User: I'm studying one nanobody design against a mycobacterial target, edit by edit. Residues are numbered sequentially along each chain.
Target, a DUF732 domain-containing protein from Mycobacteriaceae: MKRLIAGSALALAACGMTAGTANAEPAGSSTQDTTFFRLLTTPDDDGFFITVTNPSLLRTQGLAVCQRMDNGMDGLDAVYGMMADGPYPWDTANSISSAAVVAYCPEHLQD
Starting binder, a nanobody: QVQLVESGGGLVQAGGSLRLSCAASGSTAITIQSGWYRQAPGKQRELVATINILGITNYADSVKGRFTISRDNAKNTVYLQMNSLKPEDTAVYYCRHLLYEDGEIVDYWGQGTQVTVSS

Co-folded model of the target and the binder:
Amino acid sequence: MKRLIAGSALALAACGMTAGTANAEPAGSSTQDTTFFRLLTTPDDDGFFITVTNPSLLRTQGLAVCQRMDNGMDGLDAVYGMMADGPYPWDTANSISSAAVVAYCPEHLQD
Amino acid sequence: QVQLVESGGGLVQAGGSLRLSCAASGSTAITIQSGWYRQAPGKQRELVATINILGITNYADSVKGRFTISRDNAKNTVYLQMNSLKPEDTAVYYCRHLLYEDGEIVDYWGQGTQVTVSS
């Protein structure tokens, strides 16, 4: 059973293994990062997806979403924060914020 | 494994209201997005409303102001409140859950519930 994800973002960590001495992935989780970038780069029903040009920055911005929600922000406020951080247009901020919650802080959404 | 159980459809007169419910059972997977789609005979299935993991909603233009999607995360249930119903809203309504399950993004669809709006 094979699930091929056509996207350079999902290969970022794997492609860097030999060059980066497997060093770069912060302790967070390569599984969490894989989920985050997979969600960002998988086209939605309208064909929208994120092209990842700076994965380290996006990861940091995604983790900030979780921190804002840990501090009591709701999802809409987190998206507004993401819009300001980029700056990002609405659809991009929504996609990044949604992916971050799924990947890094799902406890905010379901018990 | 995941089962979506839809309810709330039926026959209603124009101008009336219905509330559709869709309960998800059988999985602890993360629900990325939930939504309602509809299909009238001979037509393609169309988006009606979605609500994502952050609670952000999107609506088809034809239903804005009349329909409201909502979610109860504790019950794993998504709702569609349908007000000011028109004959053109007649369709089979399907709920959809997009889940992140074991490293994969997986679609689940309900069986559909008939909504019929008479004049």
């Amino acid at each position: 059973m094979k699930r091929l994800i056509a996207g350079s973002a999902l290969a970022l960590a794997a492609c860097g293994m030999t060059a980066g001495t497997a060093n770069a992935e912060p302790a967070g989780s390569s599984t969490q990062d894989t989920t985050f970038f997979r969600l960002l780069t998988t086209p939605d029903d309208d064909g929208f997806f994120i092209t990842v040009t700076n994965p380290s920055l996006l990861r940091t911005q995604g983790l900030a979403v979780c921190q804002r929600m840990d501090n009591g922000m709701d999802g809409l406020d987190a998206v507004y924060g993401m819009m300001a951080d980029g700056p990002y247009p609405w659809d991009t901020a929504n996609s990044i914020s949604s992916a971050a919650v799924v990947a890094y802080c799902p406890e905010h959404l379901q018990d | 494994q995941v089962q979506l159980v839809e309810s709330g459809g039926g026959l209603v007169q124009a101008g009336g209201s219905l509330r559709l419910s869709c309960a998800a059972s059988g999985s602890t997977a993360i629900t990325i997005q939930s939504g309602w789609y509809r299909q009238a005979p001979g037509k393609q299935r169309e988006l009606v409303a979605t609500i994502n993991i952050l609670g952000i909603t999107n609506y088809a233009d034809s239903v804005k102001g009349r329909f409201t999607i909502s979610r109860d995360n504790a019950k794993n249930t998504v709702y569609l409140q349908m007000n000011s119903l028109k004959p053109e809203d007649t369709a089979v309504y399907y709920c959809r859950h997009l889940l992140y399950e074991d490293g994969e993004i997986v679609d689940y669809w309900g069986q559909g519930t008939q909504v019929t709006v008479s004049s």
How does the starting design sit?

Advisor: It lies across a mostly helical face of the target. From CDR2, binder I53 and L54 press on target S98, V101 and V102, I56 reaches V79 and W90, and N52 hydrogen-bonds to N94 and S98. CDR1 adds I30, against V102 and P106. CDR3 covers the other side: Y100 hydrogen-bonds to T35 and packs on L39, I105 meets L39 and T42, and R96 forms a salt bridge with D45. Everything here, contacts and outcomes alike, is a structure prediction model's opinion of the interface; none of it was measured in a lab.

User: Start with a double mutant: T31V in CDR1 and Y100F in CDR3. What happens?

Advisor: Its predicted affinity decreases, so the starting design remains the incumbent. T31 has no steady target contact, while Y100 both packs and hydrogen-bonds to T35. Phenylalanine keeps the ring but lacks the hydroxyl, which may be the cost. The model settles on no clear placement for this mutant, so its new contacts can't be read, and the two edits can't be separated.

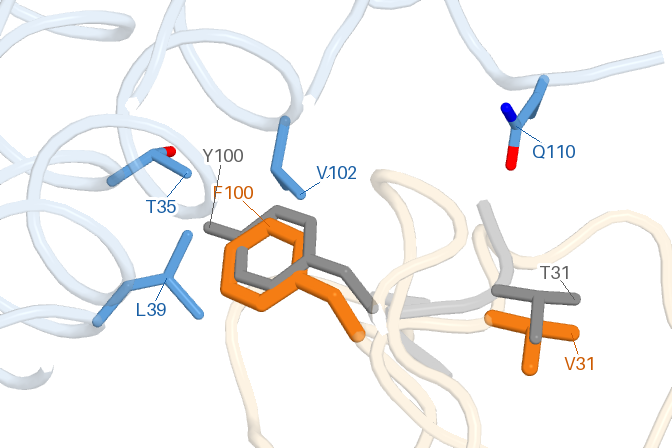
T31V and Y100F near target T35, L39, V102 and Q110; old side chains are gray, new ones orange and target residues blue. Each close-up shows one of several predicted models, with close polar atoms joined by dashes; the discussion ignores those that don't recur across predictions.

User: Next, I56L in CDR2. The two side chains are the same size. Does shape matter here?

Advisor: Apparently so: this mutant scores far below the incumbent. I56 sits against target V79 and W90. Leucine is equally greasy but branches one carbon further out, so it may fill this spot differently. That is only an inference, because the mutant's pose is too uncertain to show what replaces the old contacts.

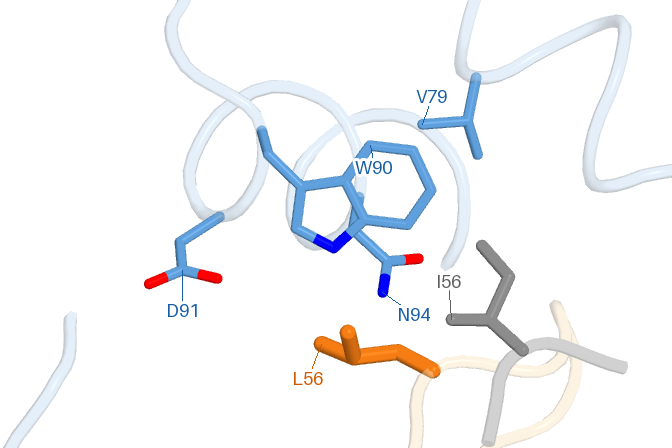
I56L beside target V79, W90, D91 and N94.

User: What about A29S in CDR1 together with Y100P in CDR3?

Advisor: This pair is strongly disfavored by the calculation. A29 touches nothing steadily, but Y100 holds T35 and L39. Proline has neither an aromatic ring nor a hydroxyl, so it can't reproduce that mix of packing and hydrogen bonding. This probably contributes, though the edits came together and the model gives no dependable pose.

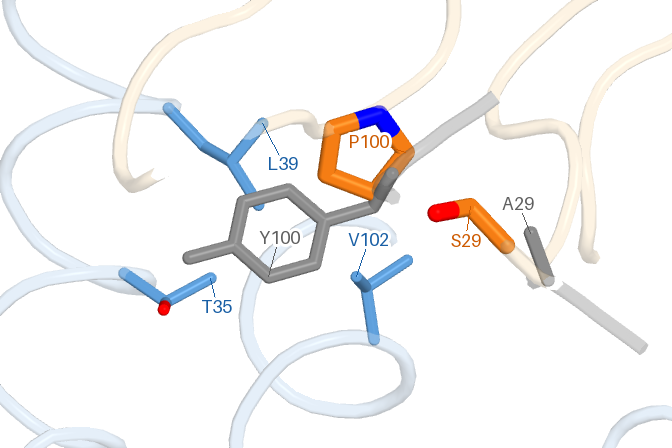
A29S and Y100P near target T35, L39 and V102.

User: Now G103Q, also in CDR3. G103 uses its backbone to hydrogen-bond to target R38. Does a side chain there help or hurt?

Advisor: G103Q is predicted to strengthen binding, and it becomes the incumbent. The backbone hydrogen bond to R38 is still there with glutamine, as it can be when only the side chain changes. No new contact is listed for the glutamine itself, so the contacts don't explain the gain.

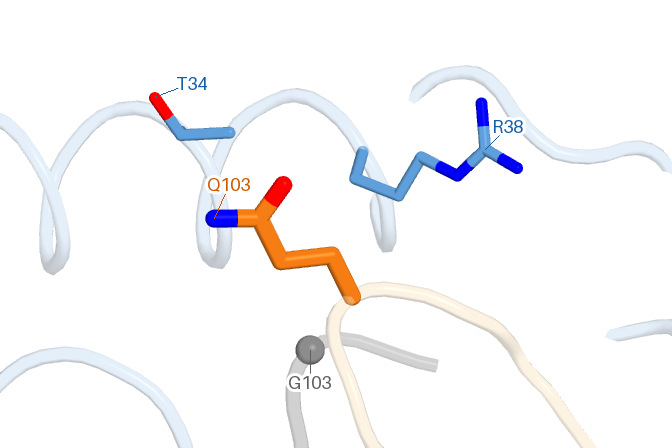
G103Q next to target T34 and R38.

User: Back to CDR2 with I56A, which trims the side chain to a single methyl group.

Advisor: Predicted binding is greatly reduced, and the incumbent stays. I56 packs on W90, a large aromatic residue, and alanine offers it far less greasy surface. That loss of bulk is a plausible cause, although the mutant has no reliable pose to check it against.

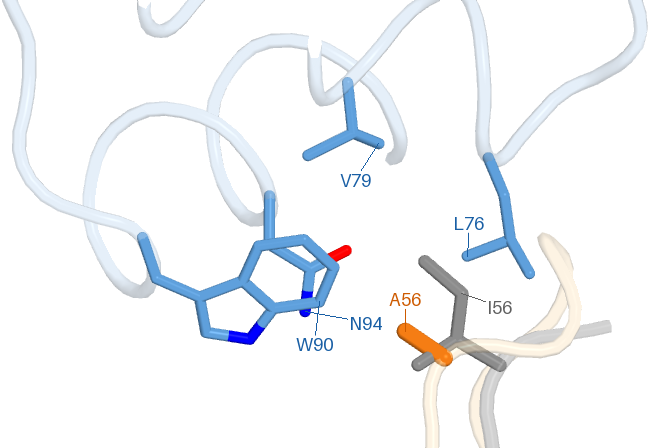
I56A facing target L76, V79, W90 and N94.

User: Then two edits at once: I53V in CDR2 and L98R in CDR3. One shortens a greasy side chain; the other swaps grease for positive charge.

Advisor: Predicted affinity increases by a large margin, and this mutant becomes the incumbent. V53 keeps all of I53's contacts, with S98, V102 and L109. L98 had no steady partner, whereas R98 forms a salt bridge with D45, the acidic residue that R96 also engages. Opposite charges attract, so R98 is the likelier contributor, but no variant isolates it. Nearby, I32 now packs on V102 and Y100 on R38.

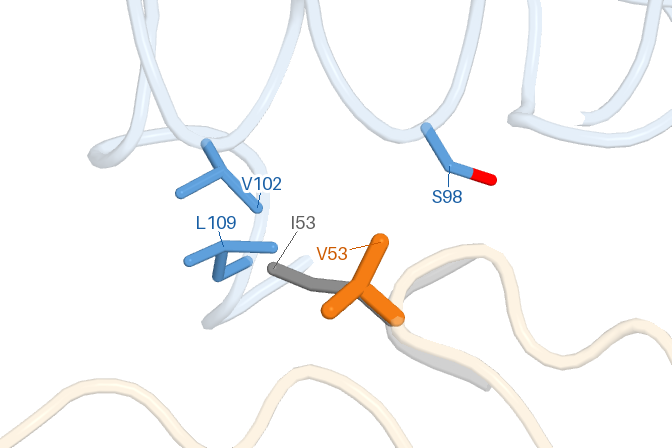
I53V beside target S98, V102 and L109.

User: I32 in CDR1 now touches L39 and V102. Would I32F, with its larger aromatic ring, do better?

Advisor: No, the mutant scores below the incumbent, which is kept. F32 still packs on L39 but loses V102. Elsewhere, N52 drops its hydrogen bond to S98 and R98 its salt bridge with D45. The bulkier ring may disturb the fit around it.

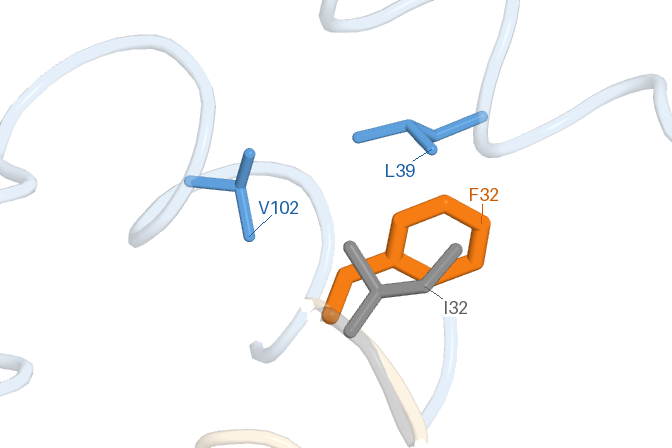
I32F near target L39 and V102.

User: Try larger side chains in CDR2: V53M with L54Y.

Advisor: This double mutant is predicted to weaken binding severely. V53 packs on S98, V102 and L109, and L54 on G75, S97, S98 and V101. Both newcomers are bigger, and a close-packed surface may have no room for them. The model can't place the mutant clearly, so neither edit can be singled out.

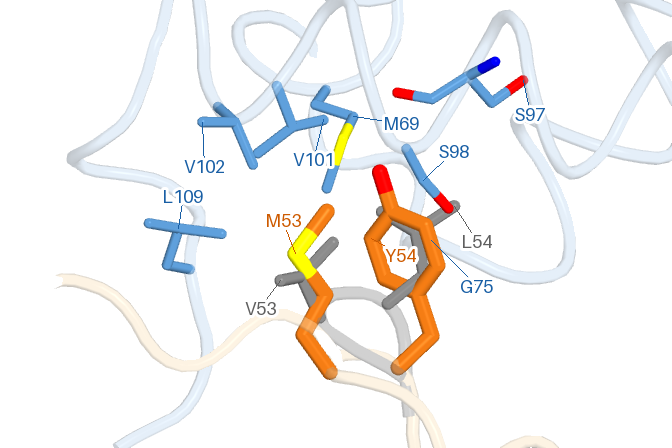
V53M and L54Y over target M69, G75, S97, S98, V101, V102 and L109.

User: In CDR3, consider Y100L plus I105V. Does the aromatic ring have to stay?

Advisor: Predicted binding is essentially unchanged, and the incumbent stays. L100 keeps T35 but loses R38 and L39; V105 keeps T42 but loses L39. I32 also lets go of V102, while the Q103 side chain gains a hydrogen bond to the backbone of T31. Gains and losses may roughly cancel. In the incumbent, Y100 is listed only as packing, a job another greasy residue can partly do.

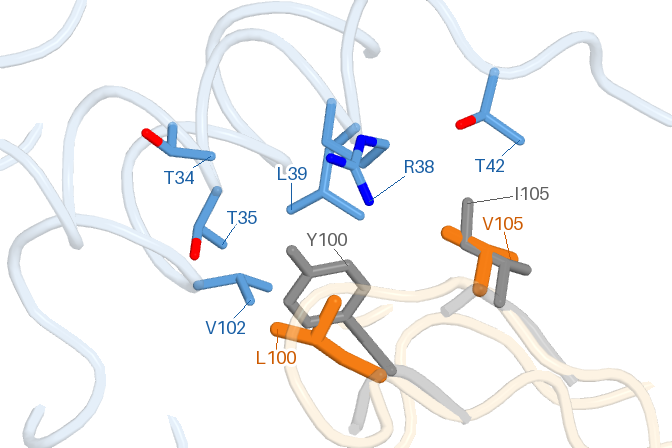
Y100L and I105V near target T34, T35, R38, L39, T42 and V102.

User: Now I32R in CDR1 with I56M in CDR2.

Advisor: The pair falls far below the incumbent. R32 hydrogen-bonds to the backbone of L39 and still packs on it, but gives up V102. M56 keeps L76, W90 and N94 and loses V79, while N52 loses its bond to S98. Putting a charge where a greasy residue met V102 is a likely penalty, though the share owed to I56M is unknown.

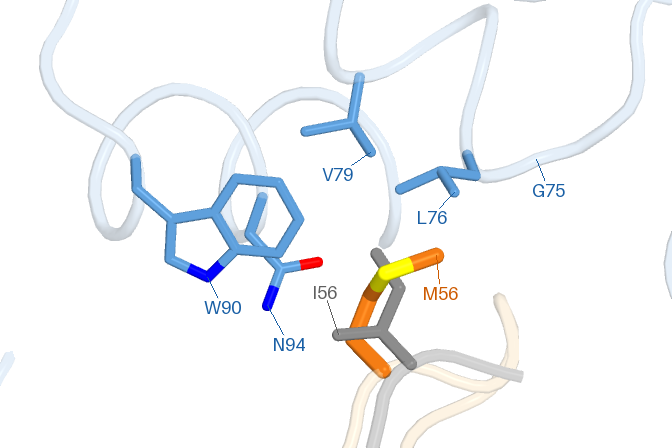
I56M beside target G75, L76, V79, W90 and N94.

User: And I56V alone? It is smaller than isoleucine but branches at the same carbon.

Advisor: It comes out level with the incumbent, which is retained. V56 holds W90 and N94 but gives up L76 and V79, and N52 loses its hydrogen bond to S98. Keeping the branch next to the backbone may be what makes valine tolerable here, given how leucine and alanine fared.

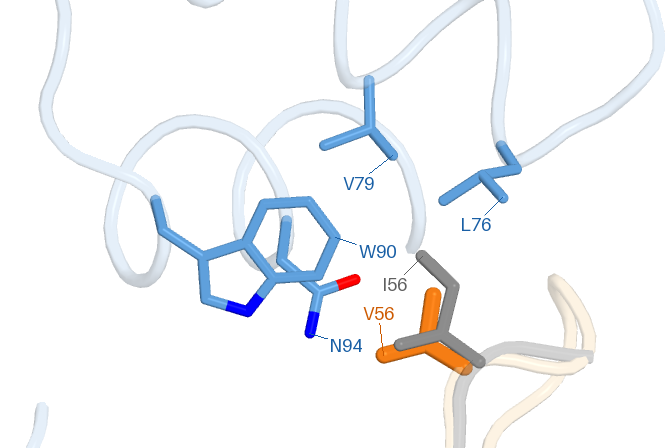
I56V facing target L76, V79, W90 and N94.

User: Next, G55N in CDR2 together with I105V in CDR3.

Advisor: This mutant is favored by the calculation and becomes the incumbent. G55 had no steady contact; the N55 side chain hydrogen-bonds to the backbone of D111, near the target's C-terminal end. V105 keeps T42 and gives up L39. Around them, L54 reaches M69, R71 hydrogen-bonds to the backbone of L109, and N73 packs on L109. The polar side chain at 55 is a reasonable source of the gain, but the edits weren't tested apart.

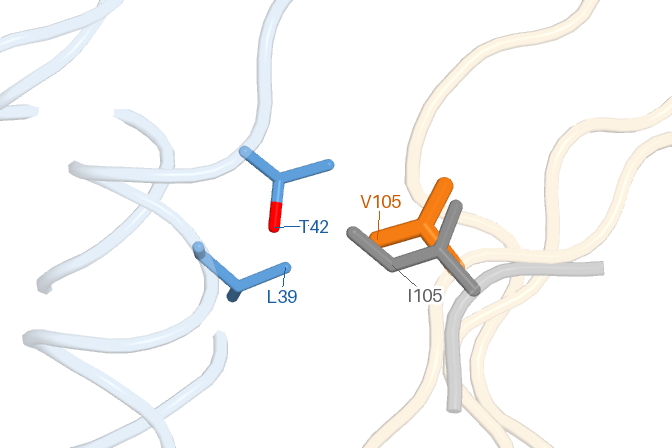
I105V near target L39 and T42.

User: T31V again, this time on its own?

Advisor: Predicted affinity holds steady, so the incumbent stays. Neither T31 nor V31 has a steady target contact, which fits the flat result. Two neighboring contacts disappear, I32 with L39 and N73 with Q110, without a visible penalty.

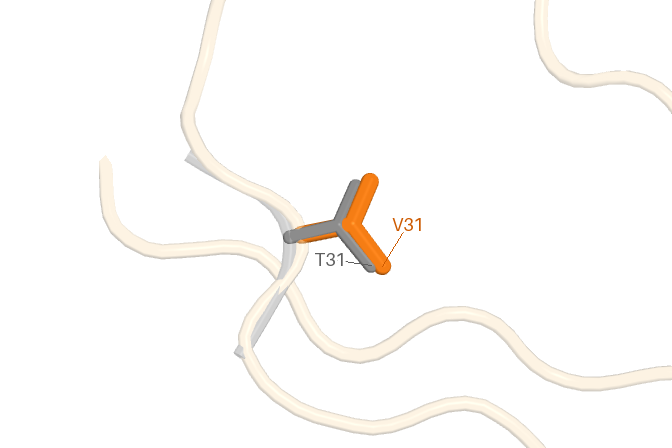
T31V in CDR1, with no target residue close enough to be drawn.

User: What about N55E with Y100A?

Advisor: Predicted binding is sharply reduced. E55 loses the hydrogen bond to D111's backbone, and A100 is left with only faint contact to L39 and V102, where Y100 packed on T35, R38 and L39. Alanine is probably too small to cover that patch, but E55 may share the blame. Some new contacts form, including R98 with the backbone of P43, yet they don't rescue the mutant.

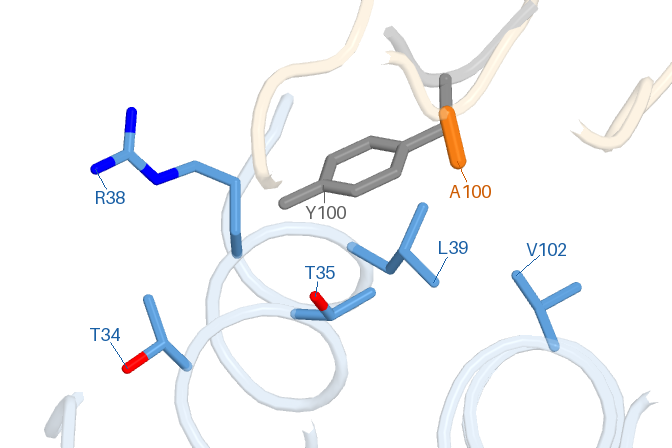
Y100A near target T34, T35, R38, L39 and V102.

User: Then V53W with L54I, in the middle of CDR2.

Advisor: The mutant lands far below the incumbent, even though W53 touches more residues than V53 did and adds a hydrogen bond to S98. The whole pose shifts: I54 loses M69, S97, S98 and V101, I30 loses V102, and N52 loses N94. Tryptophan's bulk may force that shift, so a longer contact list at one position is no guarantee.

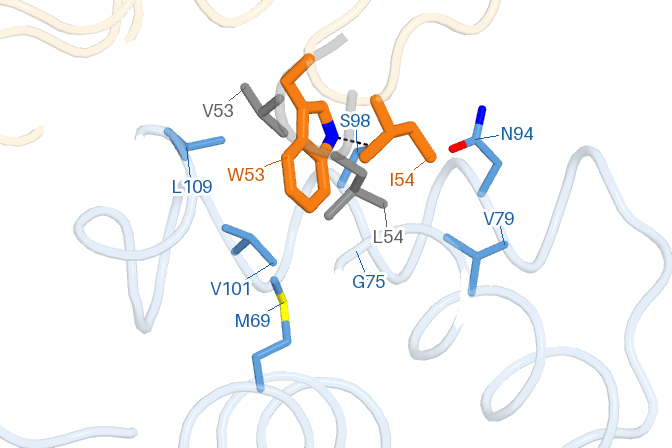
V53W and L54I over target M69, G75, V79, N94, S98, V101 and L109.

User: Next, L99V with Q103G, both in CDR3.

Advisor: No real change is predicted, and the incumbent is kept. Position 99 has no steady target contact with either residue, and G103 keeps the backbone hydrogen bond to R38. R71 and N73 lose their contacts at L109 and Q110, while R98 gains a hydrogen bond to the backbone of P43.

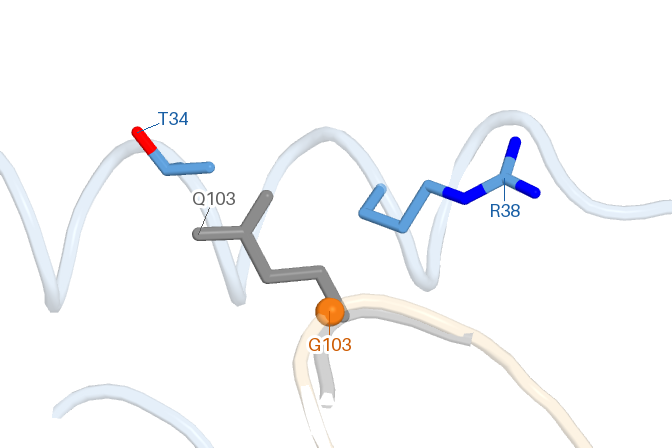
Q103G next to target T34 and R38.

User: And I32V in CDR1 with N52G in CDR2?

Advisor: This one is predicted to weaken binding. V32 keeps V102 but loses L39. G52 has no side chain to hydrogen-bond with N94 and S98, so both bonds go, and R71 and N73 also lose L109. The missing polar group is a likely factor, but the two edits can't be told apart.

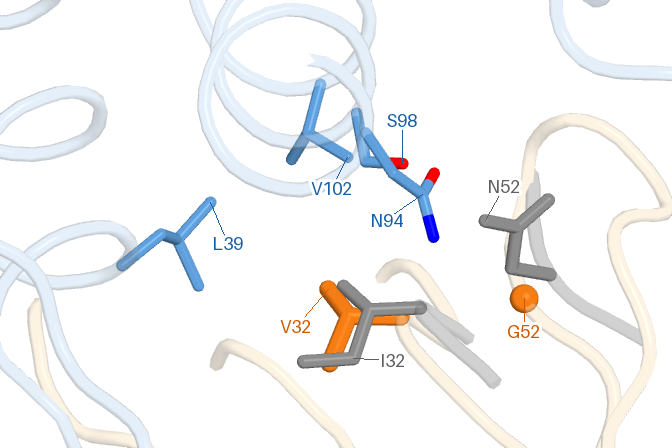
I32V and N52G near target L39, N94, S98 and V102.

User: Finally, Q103G alone?

Advisor: It scores about the same as the incumbent, which stays. The backbone hydrogen bond to R38 survives once more. Glutamine helped in the earlier design, but its advantage doesn't show in this later one.

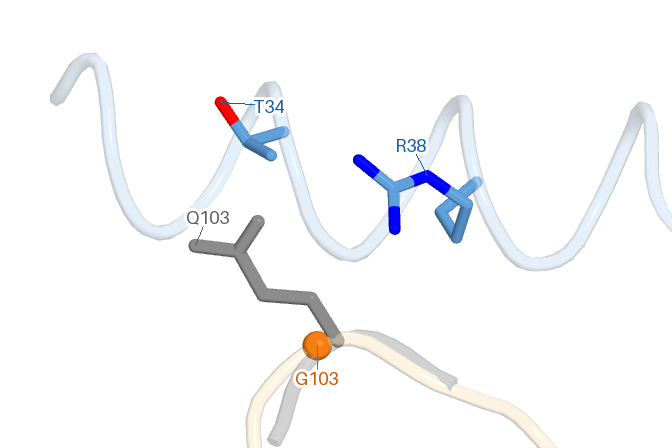
Q103G beside target T34 and R38.

User: So which design ends up best?

Advisor: The mutant that brought in G55N and I105V. It also carries G103Q, I53V and L98R, and its predicted affinity is far above the starting design's.
Best design: QVQLVESGGGLVQAGGSLRLSCAASGSTAITIQSGWYRQAPGKQRELVATINVLNITNYADSVKGRFTISRDNAKNTVYLQMNSLKPEDTAVYYCRHRLYEDQEVVDYWGQGTQVTVSS

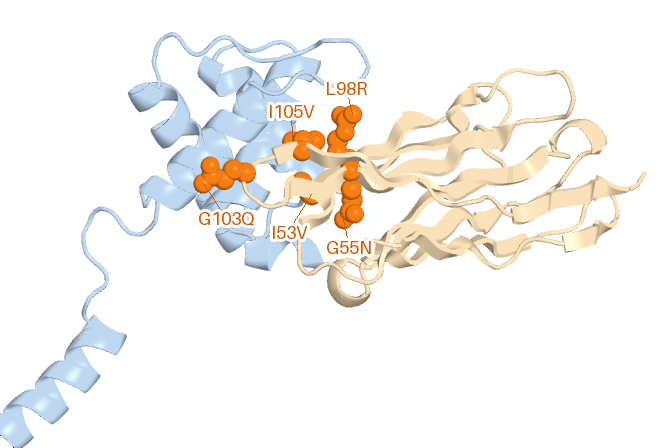
The whole final complex, with the target pale blue, the binder pale orange and the side chains that differ from the start shown as orange spheres.

User: What does this target want from a binder?

Advisor: The predictions favor a greasy CDR2 core with polar residues around it. Position 56 wants isoleucine, with valine tolerated; leucine and alanine cost a lot. Valine at 53 and leucine at 54 suit the surface around S98 and V101. Larger residues at 53 fared badly, though always alongside a change at 54. At 32, isoleucine is the safest choice: phenylalanine hurt by itself, while arginine and valine failed in company.

For polar contacts, asparagine at 52 serves N94 and S98, and asparagine at 55 reaches D111's backbone, though both cases rest on paired edits. Near D45, positive charge looks useful: R96 and R98 both pair with it. Binder D107 sits close to the same residue with like charge, an untested weak point.

Position 100 needs a side chain that covers T35 and L39. Tyrosine is the safe choice, and leucine held level when paired with I105V; avoid alanine and proline. Positions 31 and 103 are forgiving in the later designs, so effort is better spent elsewhere.